Designing a Minibinder for YqjC

The binder covers a helical stretch of the bacterial periplasmic protein YqjC. This surface is mostly polar, with positive charge at one end, a small hydrophobic patch further along, and then a run rich in glutamates and glutamines.

The target sequence is: MRKLLITTSTMAFLLVSTSTMAAKPQNGCDIKKQEIETQIEYAKKHNNTYRIAGLQTALDNVNTYCTPESLYRDSQKDVAEKLEKVQEREAELSEEKQKGNSNKIAKRERKLQEAQAELKEAQAKLDTYKAGL

The starting binder, 73 residues long, is: DRAEILRRLRRLPRRFARAMRRIFRAYRRARASGGSPDSRRAARQYIQQARQATNIFLKILQVLLELLADDDQ

Predicted complex (target, then binder):
Amino acid sequence: MRKLLITTSTMAFLLVSTSTMAAKPQNGCDIKKQEIETQIEYAKKHNNTYRIAGLQTALDNVNTYCTPESLYRDSQKDVAEKLEKVQEREAELSEEKQKGNSNKIAKRERKLQEAQAELKEAQAKLDTYKAGL
Amino acid sequence: DRAEILRRLRRLPRRFARAMRRIFRAYRRARASGGSPDSRRAARQYIQQARQATNIFLKILQVLLELLADDDQ
């Protein structure tokens, strides 16, 4: 995780932590297990028994079926899907700009920005899972 | 899975061709309305949209081809 910082005024904080999640997994399946285990701890702290049961089932499925290769392949498909959504939003914005309605243009710009954010998140996940192969 | 990748590969050039036709139609309209600075700026913006559409097309193609190549191993 990067770290970084501030309107000028403040101390730039440099927090380097060699204890990144010390139990952090080496591959994407371990990352997924740890994310679920963290959510289980949160659900336990809040006595959310329904959510605990669902999370435990998800953890069992990961333990049984997850492979680093499958997560990477799924993330490639997700990146392709998010790229297609960006392509669609760009086409919609371009068409709306030809019509000239400023409110509809602004709406399409927001939808494009949302799709671009989803793509960025999907790409980051793909990079993480690729590194864990 | 392979069938899904192939469906997306067929869809990709169709979407690209449609986008390019719409962009160049808009470009021709901007050029036809005269040589004003606004018309020329609009025409340049349409060319940039075409470049953006090409970049997205190439990115999607590259990912889908990689998925297909992995499936053939």

The binder lays two helices against this surface. Its acidic residues meet target R73 and K77, its arginines meet target E84 and E95, and its second helix covers target L83. All structures and binding outcomes here are computed predictions, with nothing measured in an assay. Each variant is made from, and compared with, the incumbent, meaning the best design so far.

What is your verdict on binder mutation L67->E: a help, a hindrance, or neither? A large hindrance, by prediction. L67, on the second helix, rests against target R73, Q76 and K77, with a backbone hydrogen bond to R73. Glutamate might seem suited to those positive neighbours, yet the variant has no dependable placement on the target. The site probably needs leucine's nonpolar contact with the carbon stems of these side chains.

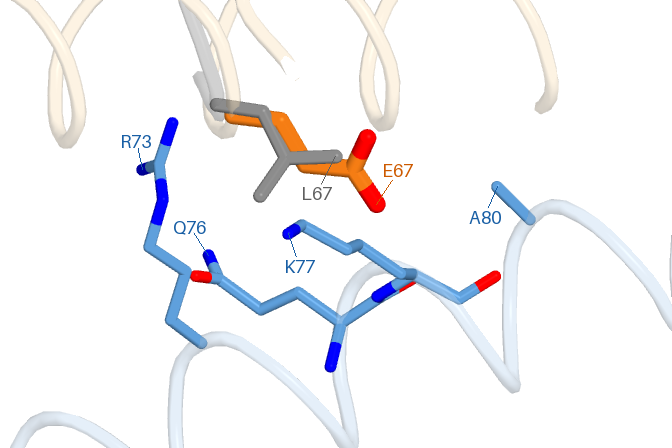
L67->E beside target R73, Q76, K77 and A80, with the old side chain gray, the new one orange and target residues blue. Here and below, any dashes link polar atoms that lie close in one sampled model; some don't hold up in repeat predictions, and the text doesn't count them.

Does I5->W in the binder compromise recognition of the target? Yes, predicted recognition suffers badly. I5, early in the first helix, only grazes target R73, and with tryptophan the binder's position becomes uncertain. The bulky ring may crowd either the interface or the binder's own helices.

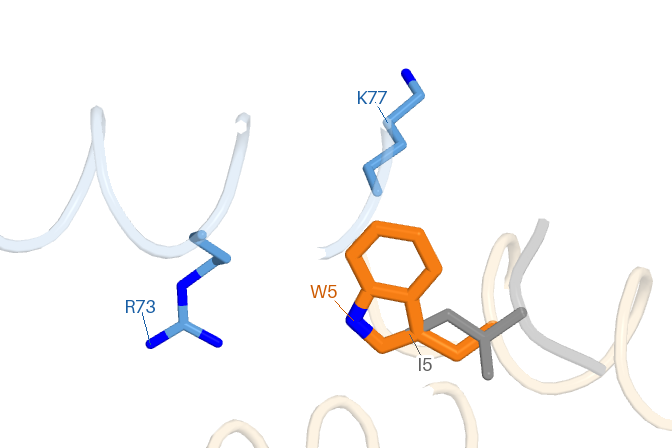
I5->W with target R73 and K77.

Relative to the incumbent, is the R15->I variant a tighter or a looser binder? Much looser, as modelled. Binder R15, on the first helix, lightly brushes target E84 and Q87, while isoleucine yields no convincing complex. A long, positive side chain may matter near this acidic surface even without close contact.

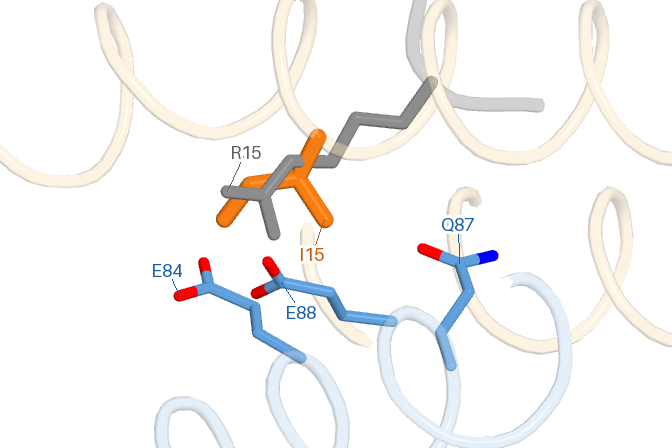
R15->I with target E84, Q87 and E88.

Suppose I60->K is introduced into the binder. What happens to its binding? It is expected to weaken sharply. I60 sits centrally on the second helix, nestled against target L83, E84 and Q87. Lysine could in principle pair with E84, but no reliable arrangement emerges, plausibly because a flexible, charged chain cannot reproduce isoleucine's compact fit.

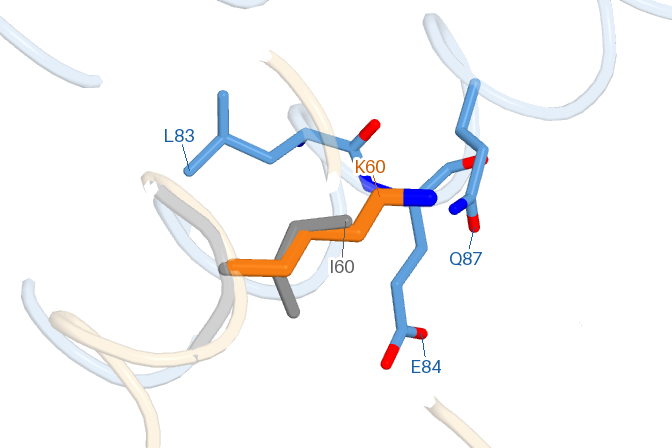
I60->K with target L83, E84 and Q87.

Can you tell me whether binding gets worse or better with R15->H in the binder? Far worse, the prediction says. Arginine's faint contact with target E84 and Q87 again gives way to an uncertain complex. Histidine is polar but shorter and mostly uncharged, so both replacements suggest that arginine's reach or charge is what counts.

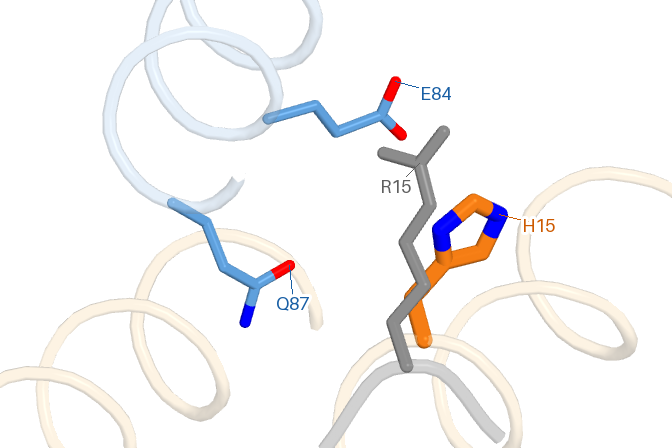
R15->H with target E84 and Q87.

How would you judge binder mutation I60->M: help, hindrance, or neither? A severe predicted hindrance. Methionine is hydrophobic too, yet the fit against target L83, E84 and Q87 is no longer found with any confidence. Taken with lysine, this suggests that the position depends on isoleucine's branched shape.

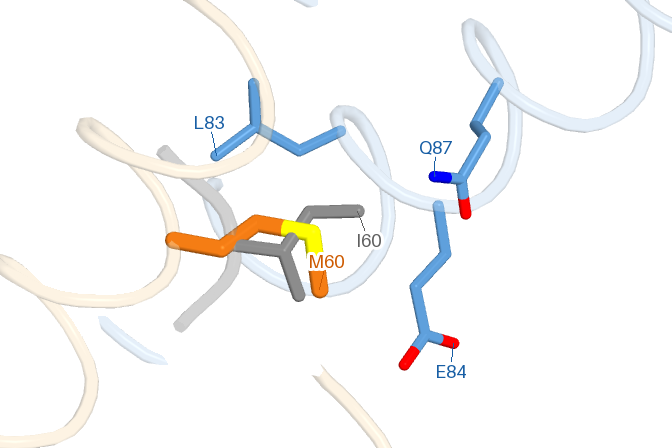
I60->M with target L83, E84 and Q87.

Does the binder's V63->P mutation compromise recognition? Yes, computed recognition is heavily compromised. V63 just reaches target Q76, A80 and L83, and the proline variant finds no settled position. Proline lacks the backbone hydrogen that a helix needs, so it probably distorts the second helix between binder I60 and L67.

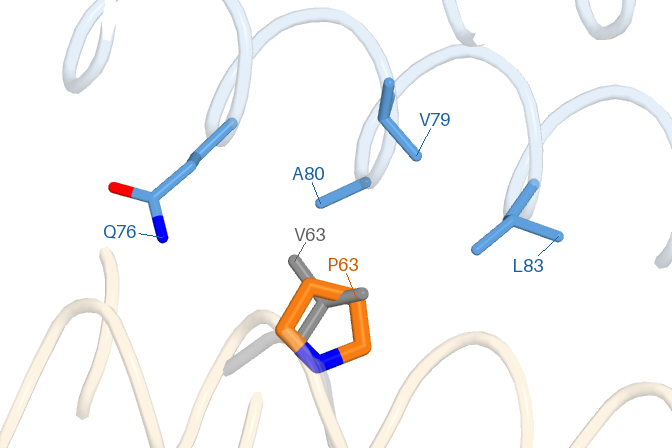
V63->P with target Q76, V79, A80 and L83.

Is the A26->I variant a tighter or a looser binder than the incumbent? Far looser, by prediction. Binder A26, on the first helix, lies against target Q98, whereas isoleucine leaves the docking in doubt. Alanine's small methyl group may allow a close approach that a larger side chain blocks.

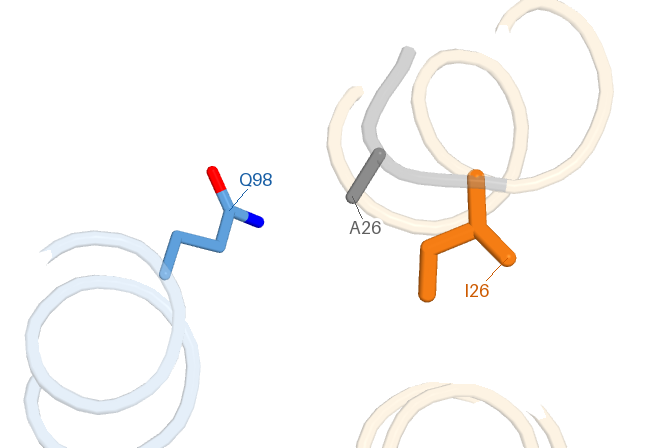
A26->I with target Q98.

Suppose the binder receives F16->L. What becomes of its binding? It is predicted to weaken greatly. F16, on the first helix, hardly meets target Q87, yet leucine gives no trustworthy complex. Target contacts do not explain this; perhaps the ring supports the binder's own core.

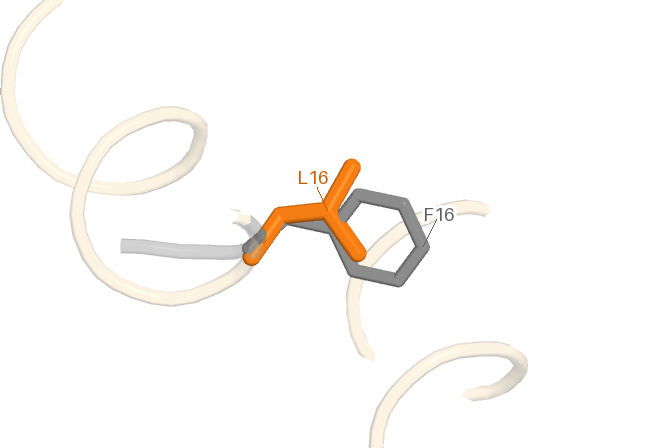
F16->L, with no target residue close enough to be drawn.

Would you say binding gets worse or better with R29->Q in the binder? Worse, as computed. R29, on the first helix, hydrogen bonds to target Q98, which the shorter glutamine scarcely reaches. Elsewhere, binder R15 and R25 gain salt bridges to target E84 and E95 respectively, and binder R22 settles against target A91. These gains apparently do not make up for the lost bond.

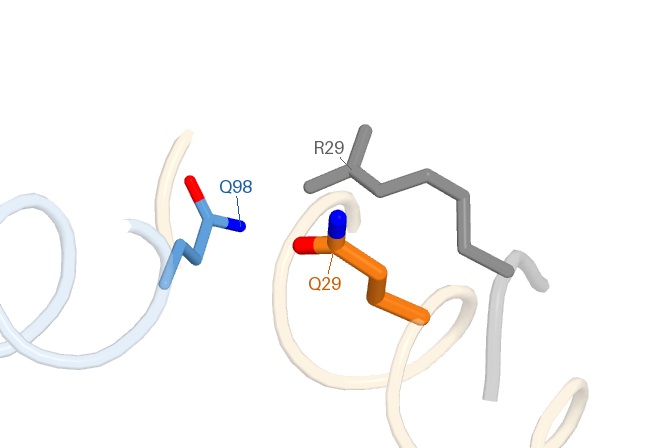
R29->Q with target Q98.

Your verdict, please, on A19->H in the binder: a help, a hindrance, or neither? A large help, by prediction. A19, on the first helix, has no consistent contact with the target, while histidine reaches across to lie on target A91. The ring probably fills space left open between the two small alanines. This variant becomes the incumbent, and H19 is carried forward.

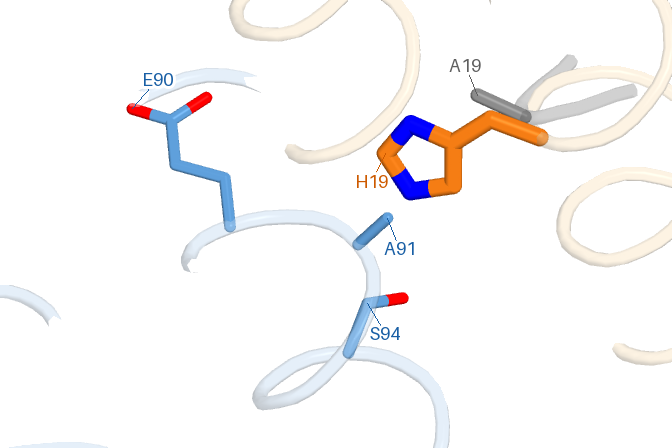
A19->H with target E90, A91 and S94.

Does adding Q52->K to the binder compromise recognition? Yes, modelled recognition declines. Q52, on the second helix, only skims target E90, whereas lysine presses against it and forms a salt bridge. Target Q87 also gains contact with binder H19 and a backbone hydrogen bond with binder A53. However, binder I60 loses its packing against Q87, and binder A26 and Y46 lose theirs against target Q98. The new charge pair may pull the binder away from a better overall fit.

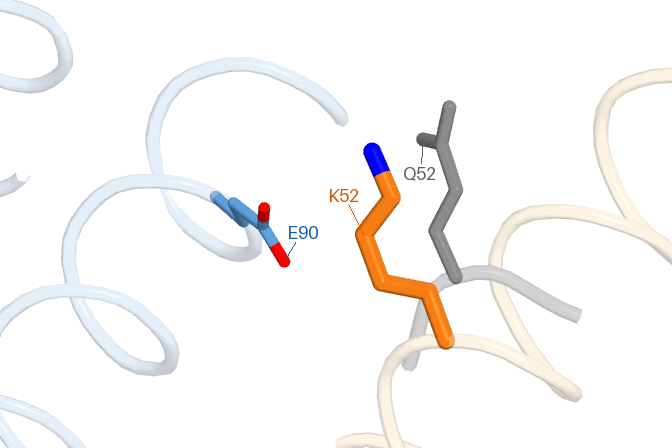
Q52->K with target E90.

Compared with the incumbent, does the L12->F variant bind more tightly or more loosely? Much more loosely, in the prediction. Binder L12, on the first helix, is in marginal contact with target Q87, and phenylalanine only brushes target E84 and Q87. So small a change in contacts leaves the loss unexplained, though the ring might disturb packing between the binder's helices.

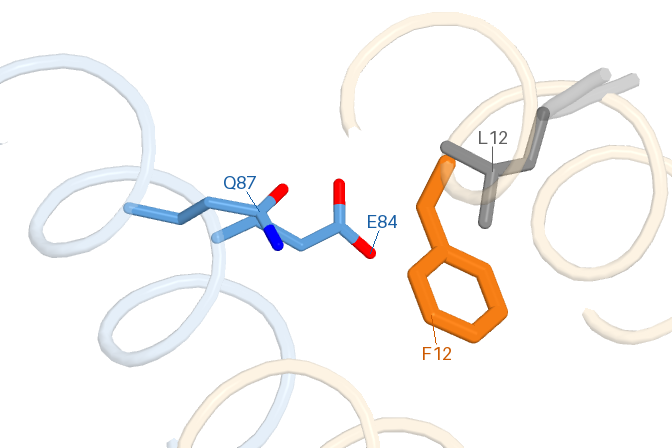
L12->F with target E84 and Q87.

Suppose D1->N is made in the binder. How does binding respond? It is expected to fall steeply. D1, in the loop at the start of the chain, forms salt bridges with target R73 and K77, and with asparagine there is no clear bound arrangement. Since the two side chains are similar in size, the missing negative charge is the likely cause.

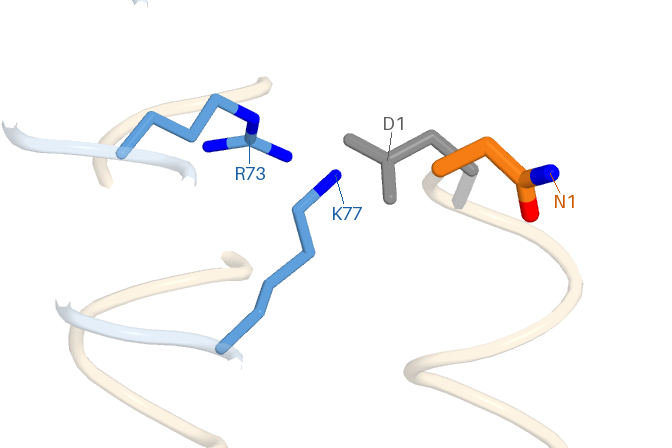
D1->N with target R73 and K77.

Can you tell me whether the binder's I56->T mutation makes binding worse or better? Better, according to the prediction. I56, on the second helix, leans on target Q87. Threonine keeps that contact and adds packing and a hydrogen bond with target E90. Binder H19 also gains contact with E90 and a hydrogen bond to target S94. A smaller branched side chain with a hydroxyl seems to suit these polar surroundings. This variant, carrying H19 and T56, becomes the incumbent.

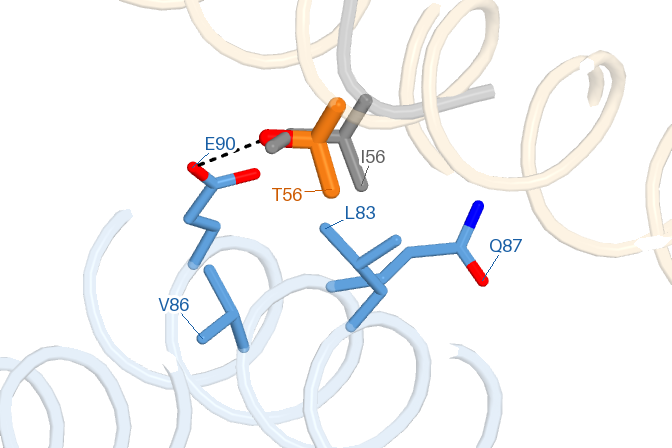
I56->T with target L83, V86, Q87 and E90.

Is D71->E in the binder a help, a hindrance, or neither? Neither, really: predicted binding is about the same. At this position late in the second helix, both acids form a salt bridge with target R73, so the extra length appears to matter little. The incumbent keeps D71.

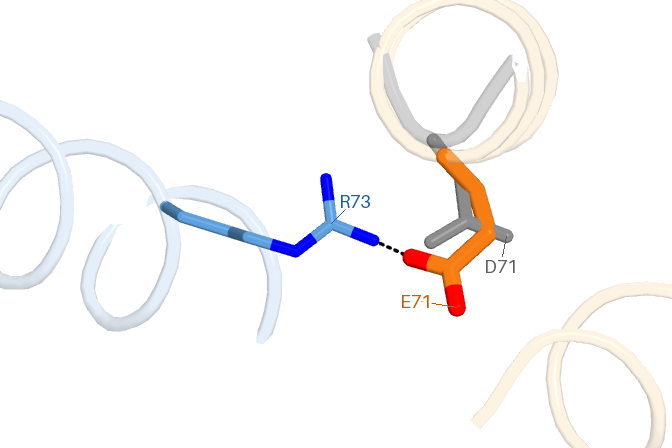
D71->E with target R73.

The best design overall carries A19->H and I56->T. It is predicted to bind far better than the starting design, and its interface is modelled with confidence.

Its sequence is: DRAEILRRLRRLPRRFARHMRRIFRAYRRARASGGSPDSRRAARQYIQQARQATNTFLKILQVLLELLADDDQ

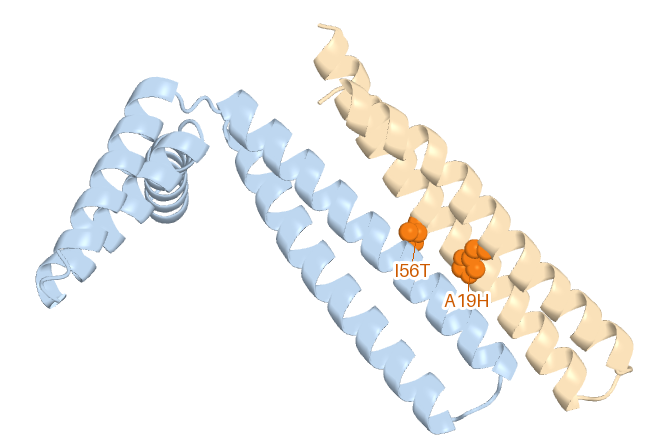
The whole final complex, with the target pale blue, the binder pale orange and the side chains from A19->H and I56->T as orange spheres.

What, then, does this target want from a binder? The predictions favor closely fitting hydrophobic side chains on the second helix: isoleucine at binder position 60 against target L83, E84 and Q87, and leucine at 67 against target R73, Q76 and K77, with binder V63 between them. Around target E90, A91 and S94, they favor polar side chains that both pack and hydrogen bond, namely histidine at binder position 19 and threonine at 56. Beside target Q98, they favor a small alanine at binder position 26 and a long arginine at 29.

They also favor complementary charge. Binder R8, R11 and R22 pair with target E84 or E95, arginine is preferred at binder position 15, and either acid serves at 71. Binder D1 appears worth keeping, although its salt bridges are not among the final design's contacts.

The predictions argue against proline within the second helix, extra bulk at binder positions 5, 12 and 26, and even the mild-looking I60->M and F16->L. They also warn that a new salt bridge, such as the one from lysine at binder position 52, can accompany a poorer design when packing is lost elsewhere.